Mutations in a minibinder against a bacterial class II ribonucleotide reductase

The binder covered a surface of a bacterial class II ribonucleotide reductase made up of a cysteine-bearing loop and the helix it leads into, a helical patch of leucine and acidic residues, and an arginine-bearing loop. All structures and outcomes below were computed, with no binding measurements behind them.

Target sequence: MQVLVLYSRQGCCLCEGLEQRLIALNLAGLGITLQVIDIDGQDVSPELKARYDLEVPVLVAQGRELPRVSPRLSSEGLFNWLHKVLVDSGLM

Starting binder, 85 residues: ESKAARRKARAIAEEFAKDFVHQYSNVFKNKGYSMKETVKKFREHFMIDFLQFLEDEEVDVSDEVVEKRVNKRVKELKKKLRAKQ

Co-folded model of the target and the binder:
């Protein structure tokens, strides 16, 4: 199982929307599990926070930032997008 | 492109703008980023989300219509950021 990291922030509607959509997917069918990191958390370095302050939500797999995706895609649309992105990035 | 597609694209942009404007206004107010940086990131990210959703919903509109909707939302953000200075 690979870890898909979602960098998020409290009060970020786009972040919360994307998280909810991802939880509803069959991520195990893609060989992944979801980890959500709040970039304002005390265990997040200032360097990481500065990198993502204007970027959240950000998806990262195996240390590689993934392209941006709309949290409003249909479930099928989001699943297909994620599969294609992982394949195109050489992570599947 | 049909008039119905243009109306749907407009409605989608207006709905999407609520979340984007809220998020980027908060970042501007709370984190000290410049208006230029904030507007640049808003435009880039809004464009991506908008285009992806239009494609997913099969809303077929010209590049000109897309740019018009995005530019209107950018102007809305700029107005809100100036009000917060």
């Amino acid at each position: 199982m690979q870890v898909l990291v979602l960098y998020s922030r409290q009060g970020c509607c786009l972040c919360e929307g994307l998280e909810q959509r991802l939880i509803a997917l069959n991520l195990a069918g893609l060989g992944i599990t979801l980890q959500v990191i709040d970039i304002d958390g005390q265990d997040v370095s200032p360097e990481l926070k500065a990198r993502y302050d204007l970027e959240v939500p950000v998806l990262v797999a195996q240390g590689r930032e993934l392209p941006r995706v709309s949290p409003r895609l249909s479930s099928e649309g989001l699943f297909n997008w994620l599969h294609k992105v992982l394949v195109d990035s050489g992570l599947m | 492109e049909s008039k119905a597609a243009r109306r749907k694209a407009r409605a989608i942009a207006e709905e999407f703008a609520k979340d984007f404007v809220h998020q980027y206004s908060n970042v501007f107010k709370n984190k000290g980023y410049s208006m230029k940086e904030t507007v640049k990131k808003f435009r880039e990210h809004f464009m991506i989300d908008f285009l992806q959703f239009l494609e997913d919903e099969e809303v077929d509109v010209s590049d000109e219509v897309v740019e018009k909707r995005v530019n209107k939302r950018v102007k809305e953000l700029k107005k809100k950021l100036r009000a917060k200075q």

Binder helix 1 ran past target Arg72, Cys13, Leu14 and Leu54, while helix 2 met target Glu55 and the loop from Arg68 to Ser74. Each variant was made from, and compared with, the baseline: the best design up to that point.

Variant 1. E15D shortened a helix 1 glutamate that grazed target Arg72. The ranking was essentially unchanged, and the mutation was not kept. Asp15 formed a salt bridge with that arginine, apparently adding little by itself.

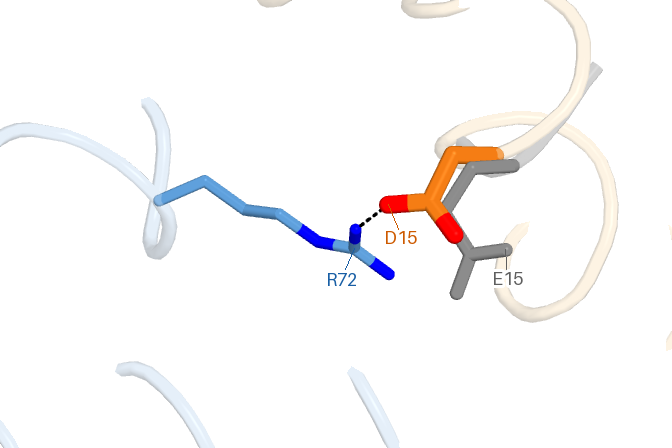
E15D beside target Arg72, with the old side chain gray, the new one orange and the target blue. Each close-up shows one of several predicted models, with close polar atoms joined by dashes; the text goes by what most predictions agree on, which may be fewer bonds.

Variant 2. F53V replaced a helix 2 phenylalanine resting against target Arg72. Predicted affinity was far higher, and this became the baseline. Val53 kept the contact, and binder Glu15 gained a backbone hydrogen bond with the arginine, although binder Tyr24 lost its bond to the target Leu54 backbone. The smaller side chain may have let the arginine loop settle closer.

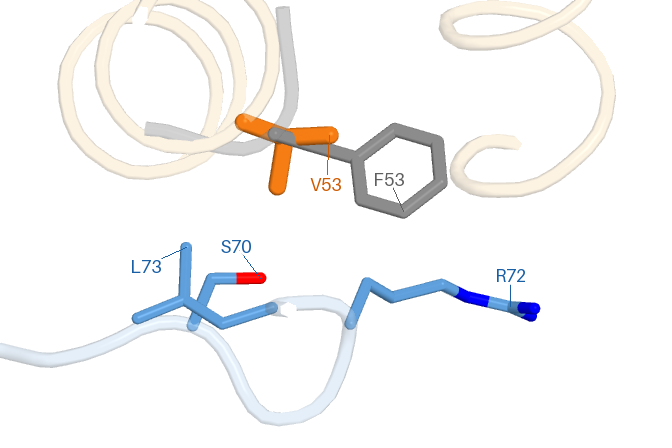
F53V with target Ser70, Arg72 and Leu73.

Variant 3. Y24L changed a helix 1 tyrosine in marginal contact with target Leu54 and Arg68. The variant ranked far lower and was dropped. Leu24 packed against target Leu54, but binder Gln23 lost its hold on target Leu14, and binder Lys31 its salt bridge to target Asp40. The tyrosine may have helped position helix 1 despite making little direct contact.

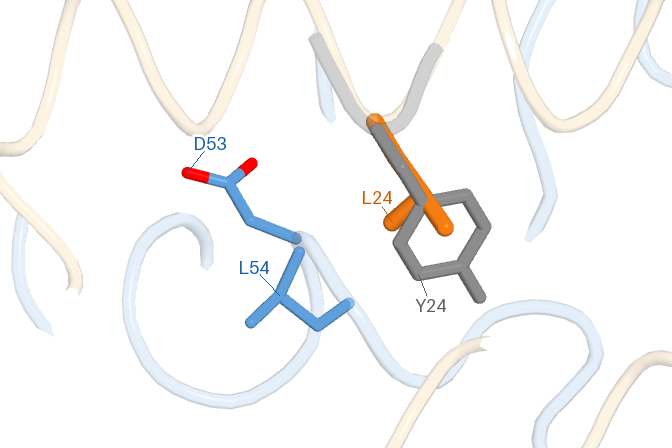
Y24L near target Asp53 and Leu54, with the old binder superimposed on the new pose.

Variant 4. V27R put arginine in place of a helix 1 valine packed against target Leu54. The mutation was computed to be unfavorable and was discarded. Arg27 hydrogen-bonded to the backbone of target Leu54 and Val56 but lay near target Arg9, while binder Gln23, Lys31 and His45 lost polar contacts. Charge repulsion and crowding probably outweighed the new bonds.

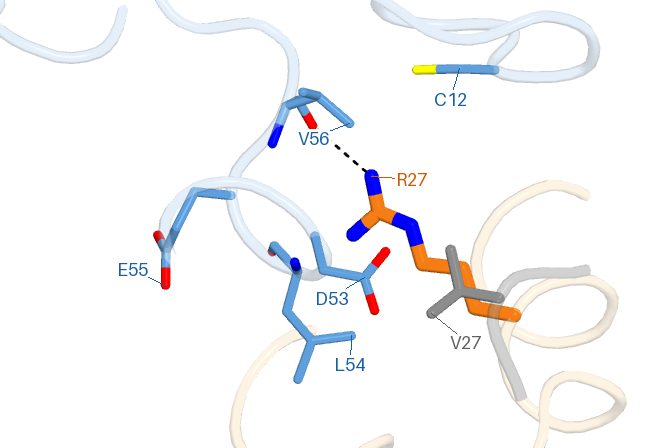
V27R with target Cys12 and Asp53 through Val56.

Variant 5. D19I and F20S altered neighbors in helix 1: Asp19 touched target Cys13 and paired with target Arg72, and Phe20 lay against target Leu14. The pair underperformed in silico. Ile19 contacted target Cys13 and Leu14, whereas Ser20 hardly reached the leucine. Loss of the salt bridge, the aromatic packing or both could have been responsible.

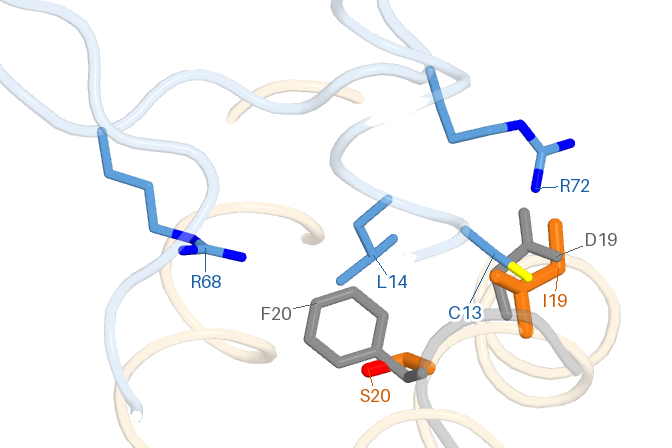
D19I and F20S with target Cys13, Leu14, Arg68 and Arg72.

Variant 6. K41D reversed the charge of a helix 2 lysine that lay across target Leu54 and Glu55, forming a salt bridge with the latter. It was predicted to destabilize the complex greatly, and the binder could not be placed reliably. A short acid would plausibly forfeit the packing and repel the glutamate.

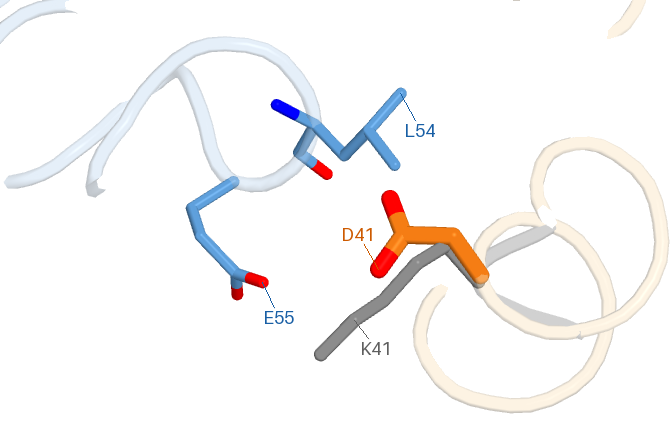
K41D near target Leu54 and Glu55, overlaid on the earlier design's pose.

Variant 7. Q23K and D56N changed both helices. Gln23 had touched target Cys12 and Leu14 and bonded to the backbone of target Leu14 and Val56; Asp56 had touched target Leu73 and hydrogen-bonded to target Ser74. The variant ranked far lower. Its binding geometry was too uncertain to assign contacts, and the effects of the mutations could not be separated.

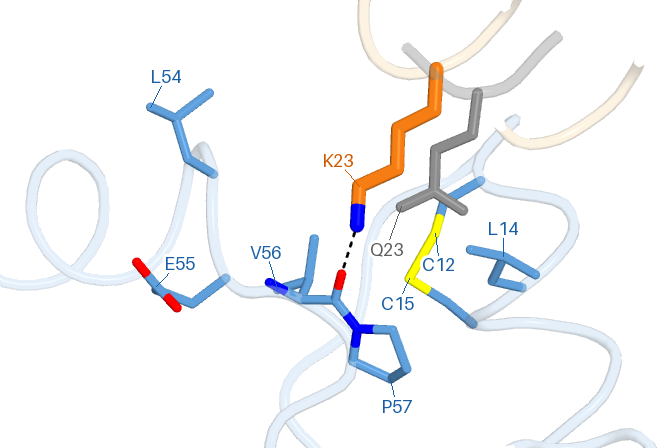
Q23K with target Cys12, Leu14, Val56 and their neighbors.

Variant 8. F20W enlarged the helix 1 ring lying on target Leu14, and N26H replaced an asparagine that brushed target Gly11. Predicted affinity was lower, so the baseline stood. Trp20 still met the leucine, and His26 made no lasting contact. Binder Asp49 switched its salt bridge from target Arg68 to Arg72, which binder Asp19 released. The larger ring may have disturbed these pairings, though it was not tested alone.

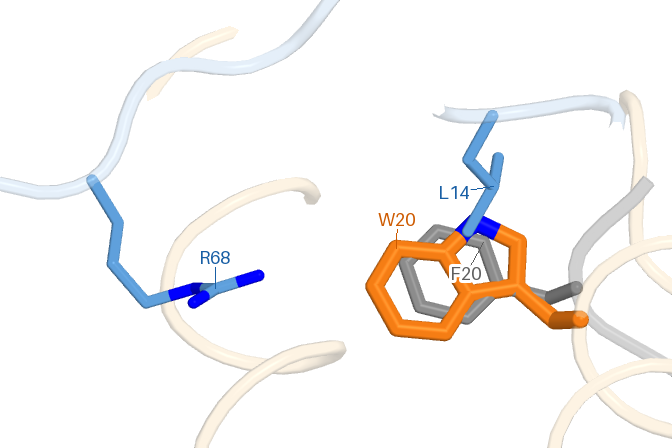
F20W with target Leu14 and Arg68.

Variant 9. E15D and F16L changed helix 1 residues at target Arg72, where Glu15 by now made a salt bridge and a backbone hydrogen bond, and Phe16 supplied packing. The combination outperformed the baseline in silico and replaced it. Asp15 kept the salt bridge, Leu16 kept the packing, and binder Asp19 gained contact with target Leu14. Since E15D had been neutral in the starting design, the smaller Leu16 probably contributed, alone or together with Asp15.

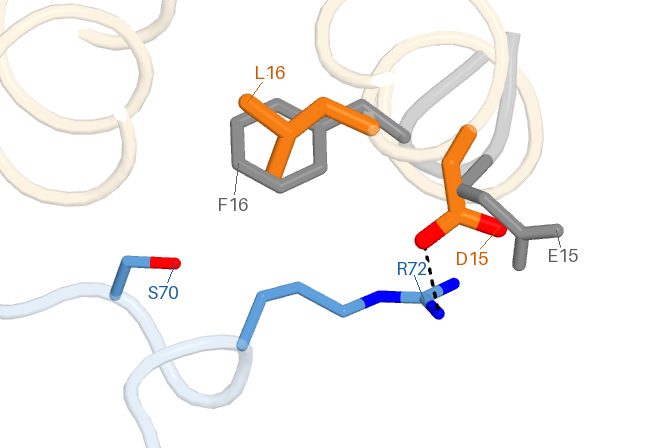
E15D and F16L with target Ser70 and Arg72.

Variant 10. D19W and H22W placed tryptophans at helix 1 positions touching target Cys13; Asp19 also paired with target Arg72. Together they were computed to be unfavorable. Trp19 spread over target Cys13, Leu14, Gly17 and Pro71, and Trp22 reached target Gly11. The broader packing may not have compensated for the missing salt bridge.

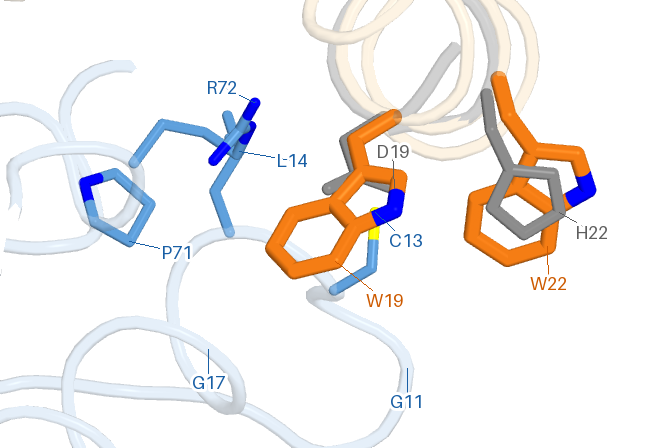
D19W and H22W with target Gly11, Cys13, Leu14, Gly17, Pro71 and Arg72.

Variant 11. Q23D substituted a shorter, charged side chain for the helix 1 glutamine bonded to the backbone of target Leu14 and Val56. It was predicted to stabilize the complex and was carried forward. Asp23 nestled against target Cys12 through Leu14 and hydrogen-bonded to the backbone of target Cys13 and Leu14. These residues begin a helix, where free backbone NH groups and a partial positive charge likely suited a carboxylate.

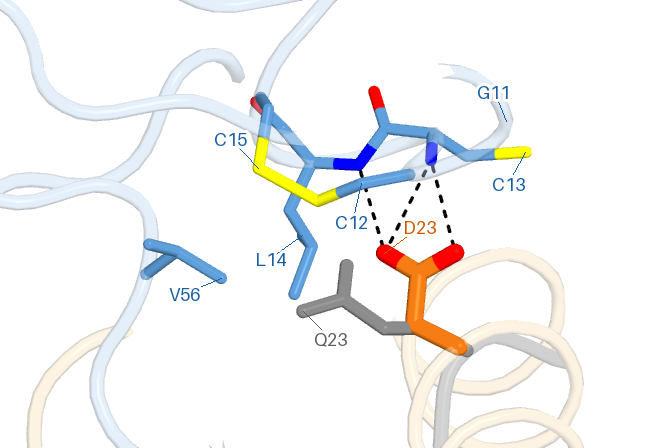
Q23D with target Gly11 through Cys15 and Val56.

Variant 12. D23S exchanged that aspartate at the start of the target helix for a small neutral residue. Predicted affinity was lower, and Asp23 stayed. Ser23 retained only the bond to the target Cys13 backbone, and binder Asp15 lost its salt bridge to target Arg72. A hydroxyl presumably capped the helix less fully than a carboxylate.

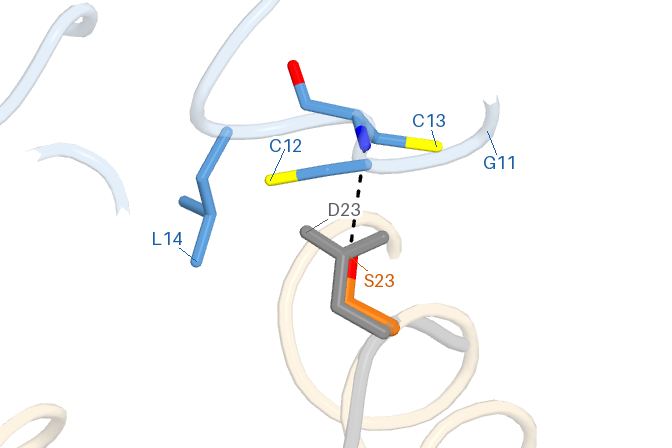
D23S with target Gly11 through Leu14.

Variant 13. F20K replaced the ring on target Leu14, and Q52I replaced a helix 2 glutamine that touched target Val69 and bonded to the backbone of target Arg68 and Ser70. The variant underperformed by a wide margin in silico. Lys20 still met the leucine but brought positive charge near target Arg68, while Ile52 lay on the loop without hydrogen bonds. Binder Asp19 also lost its salt bridge. Repulsion and unsatisfied backbone groups may both have contributed.

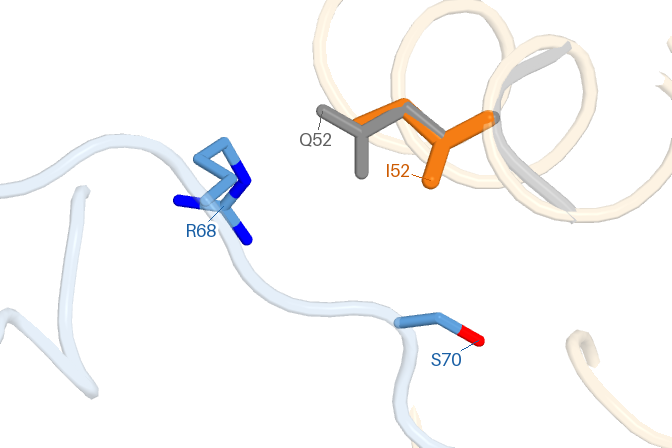
Q52I near target Arg68 and Ser70, with the old binder superimposed on the new pose.

Variant 14. D15E lengthened the acid paired with target Arg72, and L16D put an acid in place of the leucine packed against it. Predicted affinity hardly moved, and neither was retained. Both new residues touched the arginine, and Asp16 formed a salt bridge with it while binder positions 15 and 19 lost theirs, suggesting a roughly even exchange.

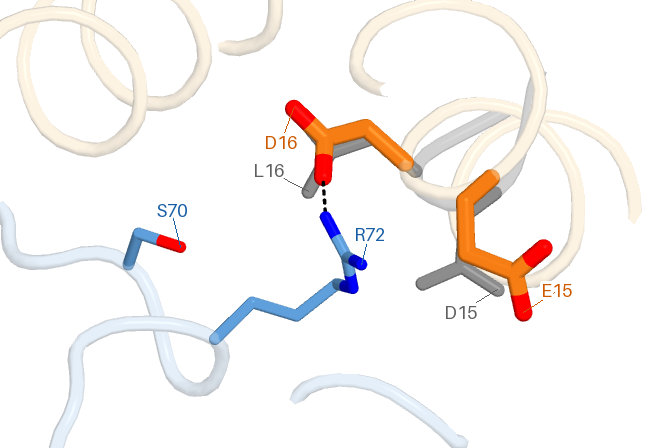
D15E and L16D with target Ser70 and Arg72.

Variant 15. D49Y replaced a helix 2 aspartate that touched target Ser70 and formed a salt bridge with target Arg68. It ranked lower than the baseline. Tyr49 lay against target Arg68 and Pro71, and binder Asp15 and Asp19 lost polar contacts with target Arg72. Charge pairing appeared to suit this site better than aromatic bulk.

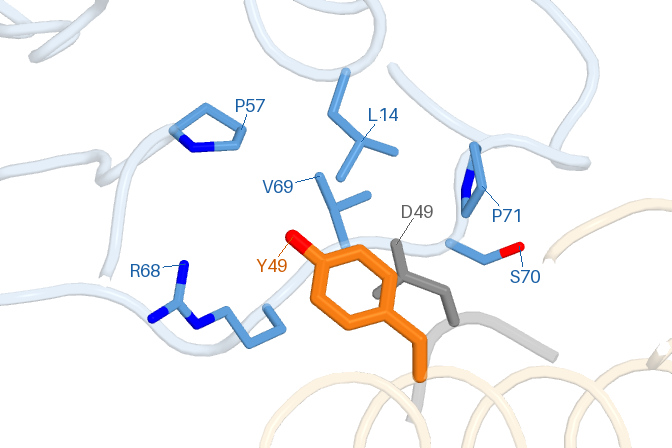
D49Y with target Leu14, Pro57 and Arg68 through Pro71.

Variant 16. K31E reversed a helix 1 charge that paired with target Asp40 but lay near target Arg9 and Lys49, and D56T replaced the helix 2 aspartate bonded to target Ser74. The pair was computed to be about neutral and was not adopted. Glu31 formed salt bridges with target Arg9 and Lys49 but approached target Asp40 and Asp53. Thr56 kept only the contact with target Leu73. The mixed charges around position 31 probably offered either sign both attraction and repulsion, although the mutations could also have offset each other.

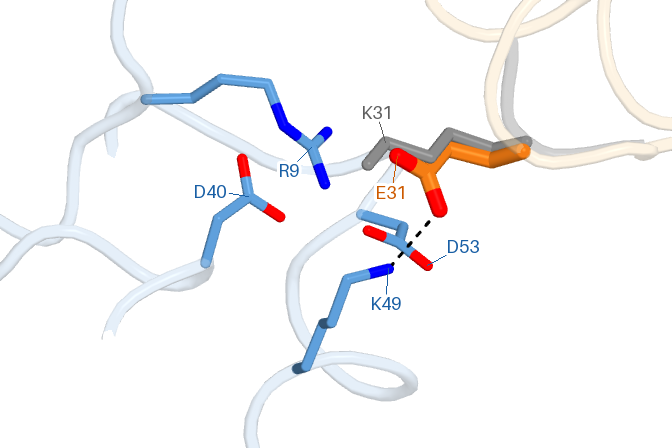
K31E with target Arg9, Asp40, Lys49 and Asp53.

Variant 17. L16D alone replaced the helix 1 leucine against target Arg72. The variant ranked about level with the baseline, which was retained. Asp16 packed and paired with the arginine, while binder Asp15 and Asp19 lost their salt bridges to it. The acids seemed to compete for the same partner.

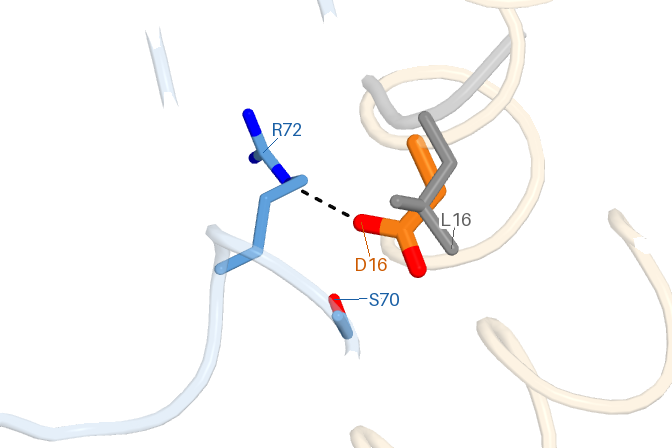
L16D with target Ser70 and Arg72.

The best design was variant 11, which carried E15D, F16L, Q23D and F53V. It ranked far higher than the start and had a confidently predicted interface.

Final sequence: ESKAARRKARAIAEDLAKDFVHDYSNVFKNKGYSMKETVKKFREHFMIDFLQVLEDEEVDVSDEVVEKRVNKRVKELKKKLRAKQ

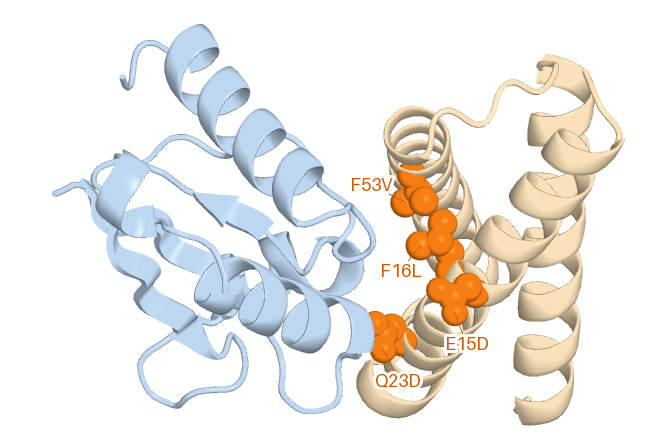
The final complex, with the target pale blue, the binder pale orange and side chains that differ from the start as orange spheres.

Against this target, the predictions favored an aspartate at binder position 23 to cap the helix at target Cys13 and Leu14, ahead of glutamine or serine. Beside target Arg72 they favored modest aliphatic side chains over phenylalanine, clearly at position 53 and probably at 16. The preferred designs also paired acids with the target arginines, binder Asp15 and Asp19 with Arg72 and binder Asp49 with Arg68; a further acid at 16 added nothing.

The predictions also supported keeping binder Lys41 opposite target Glu55, and binder Tyr24 and the compact Val27 near target Leu54. Support for Phe20 on target Leu14 and for hydrogen-bonding Gln52 along the loop backbone came only from paired mutations, as did the tolerance of change at 31 and 56. The changes to avoid, by these predictions, were an acid at 41, positive charge at 20 or 27 near target arginines, and the exchange of salt bridges or backbone hydrogen bonds for hydrophobic bulk.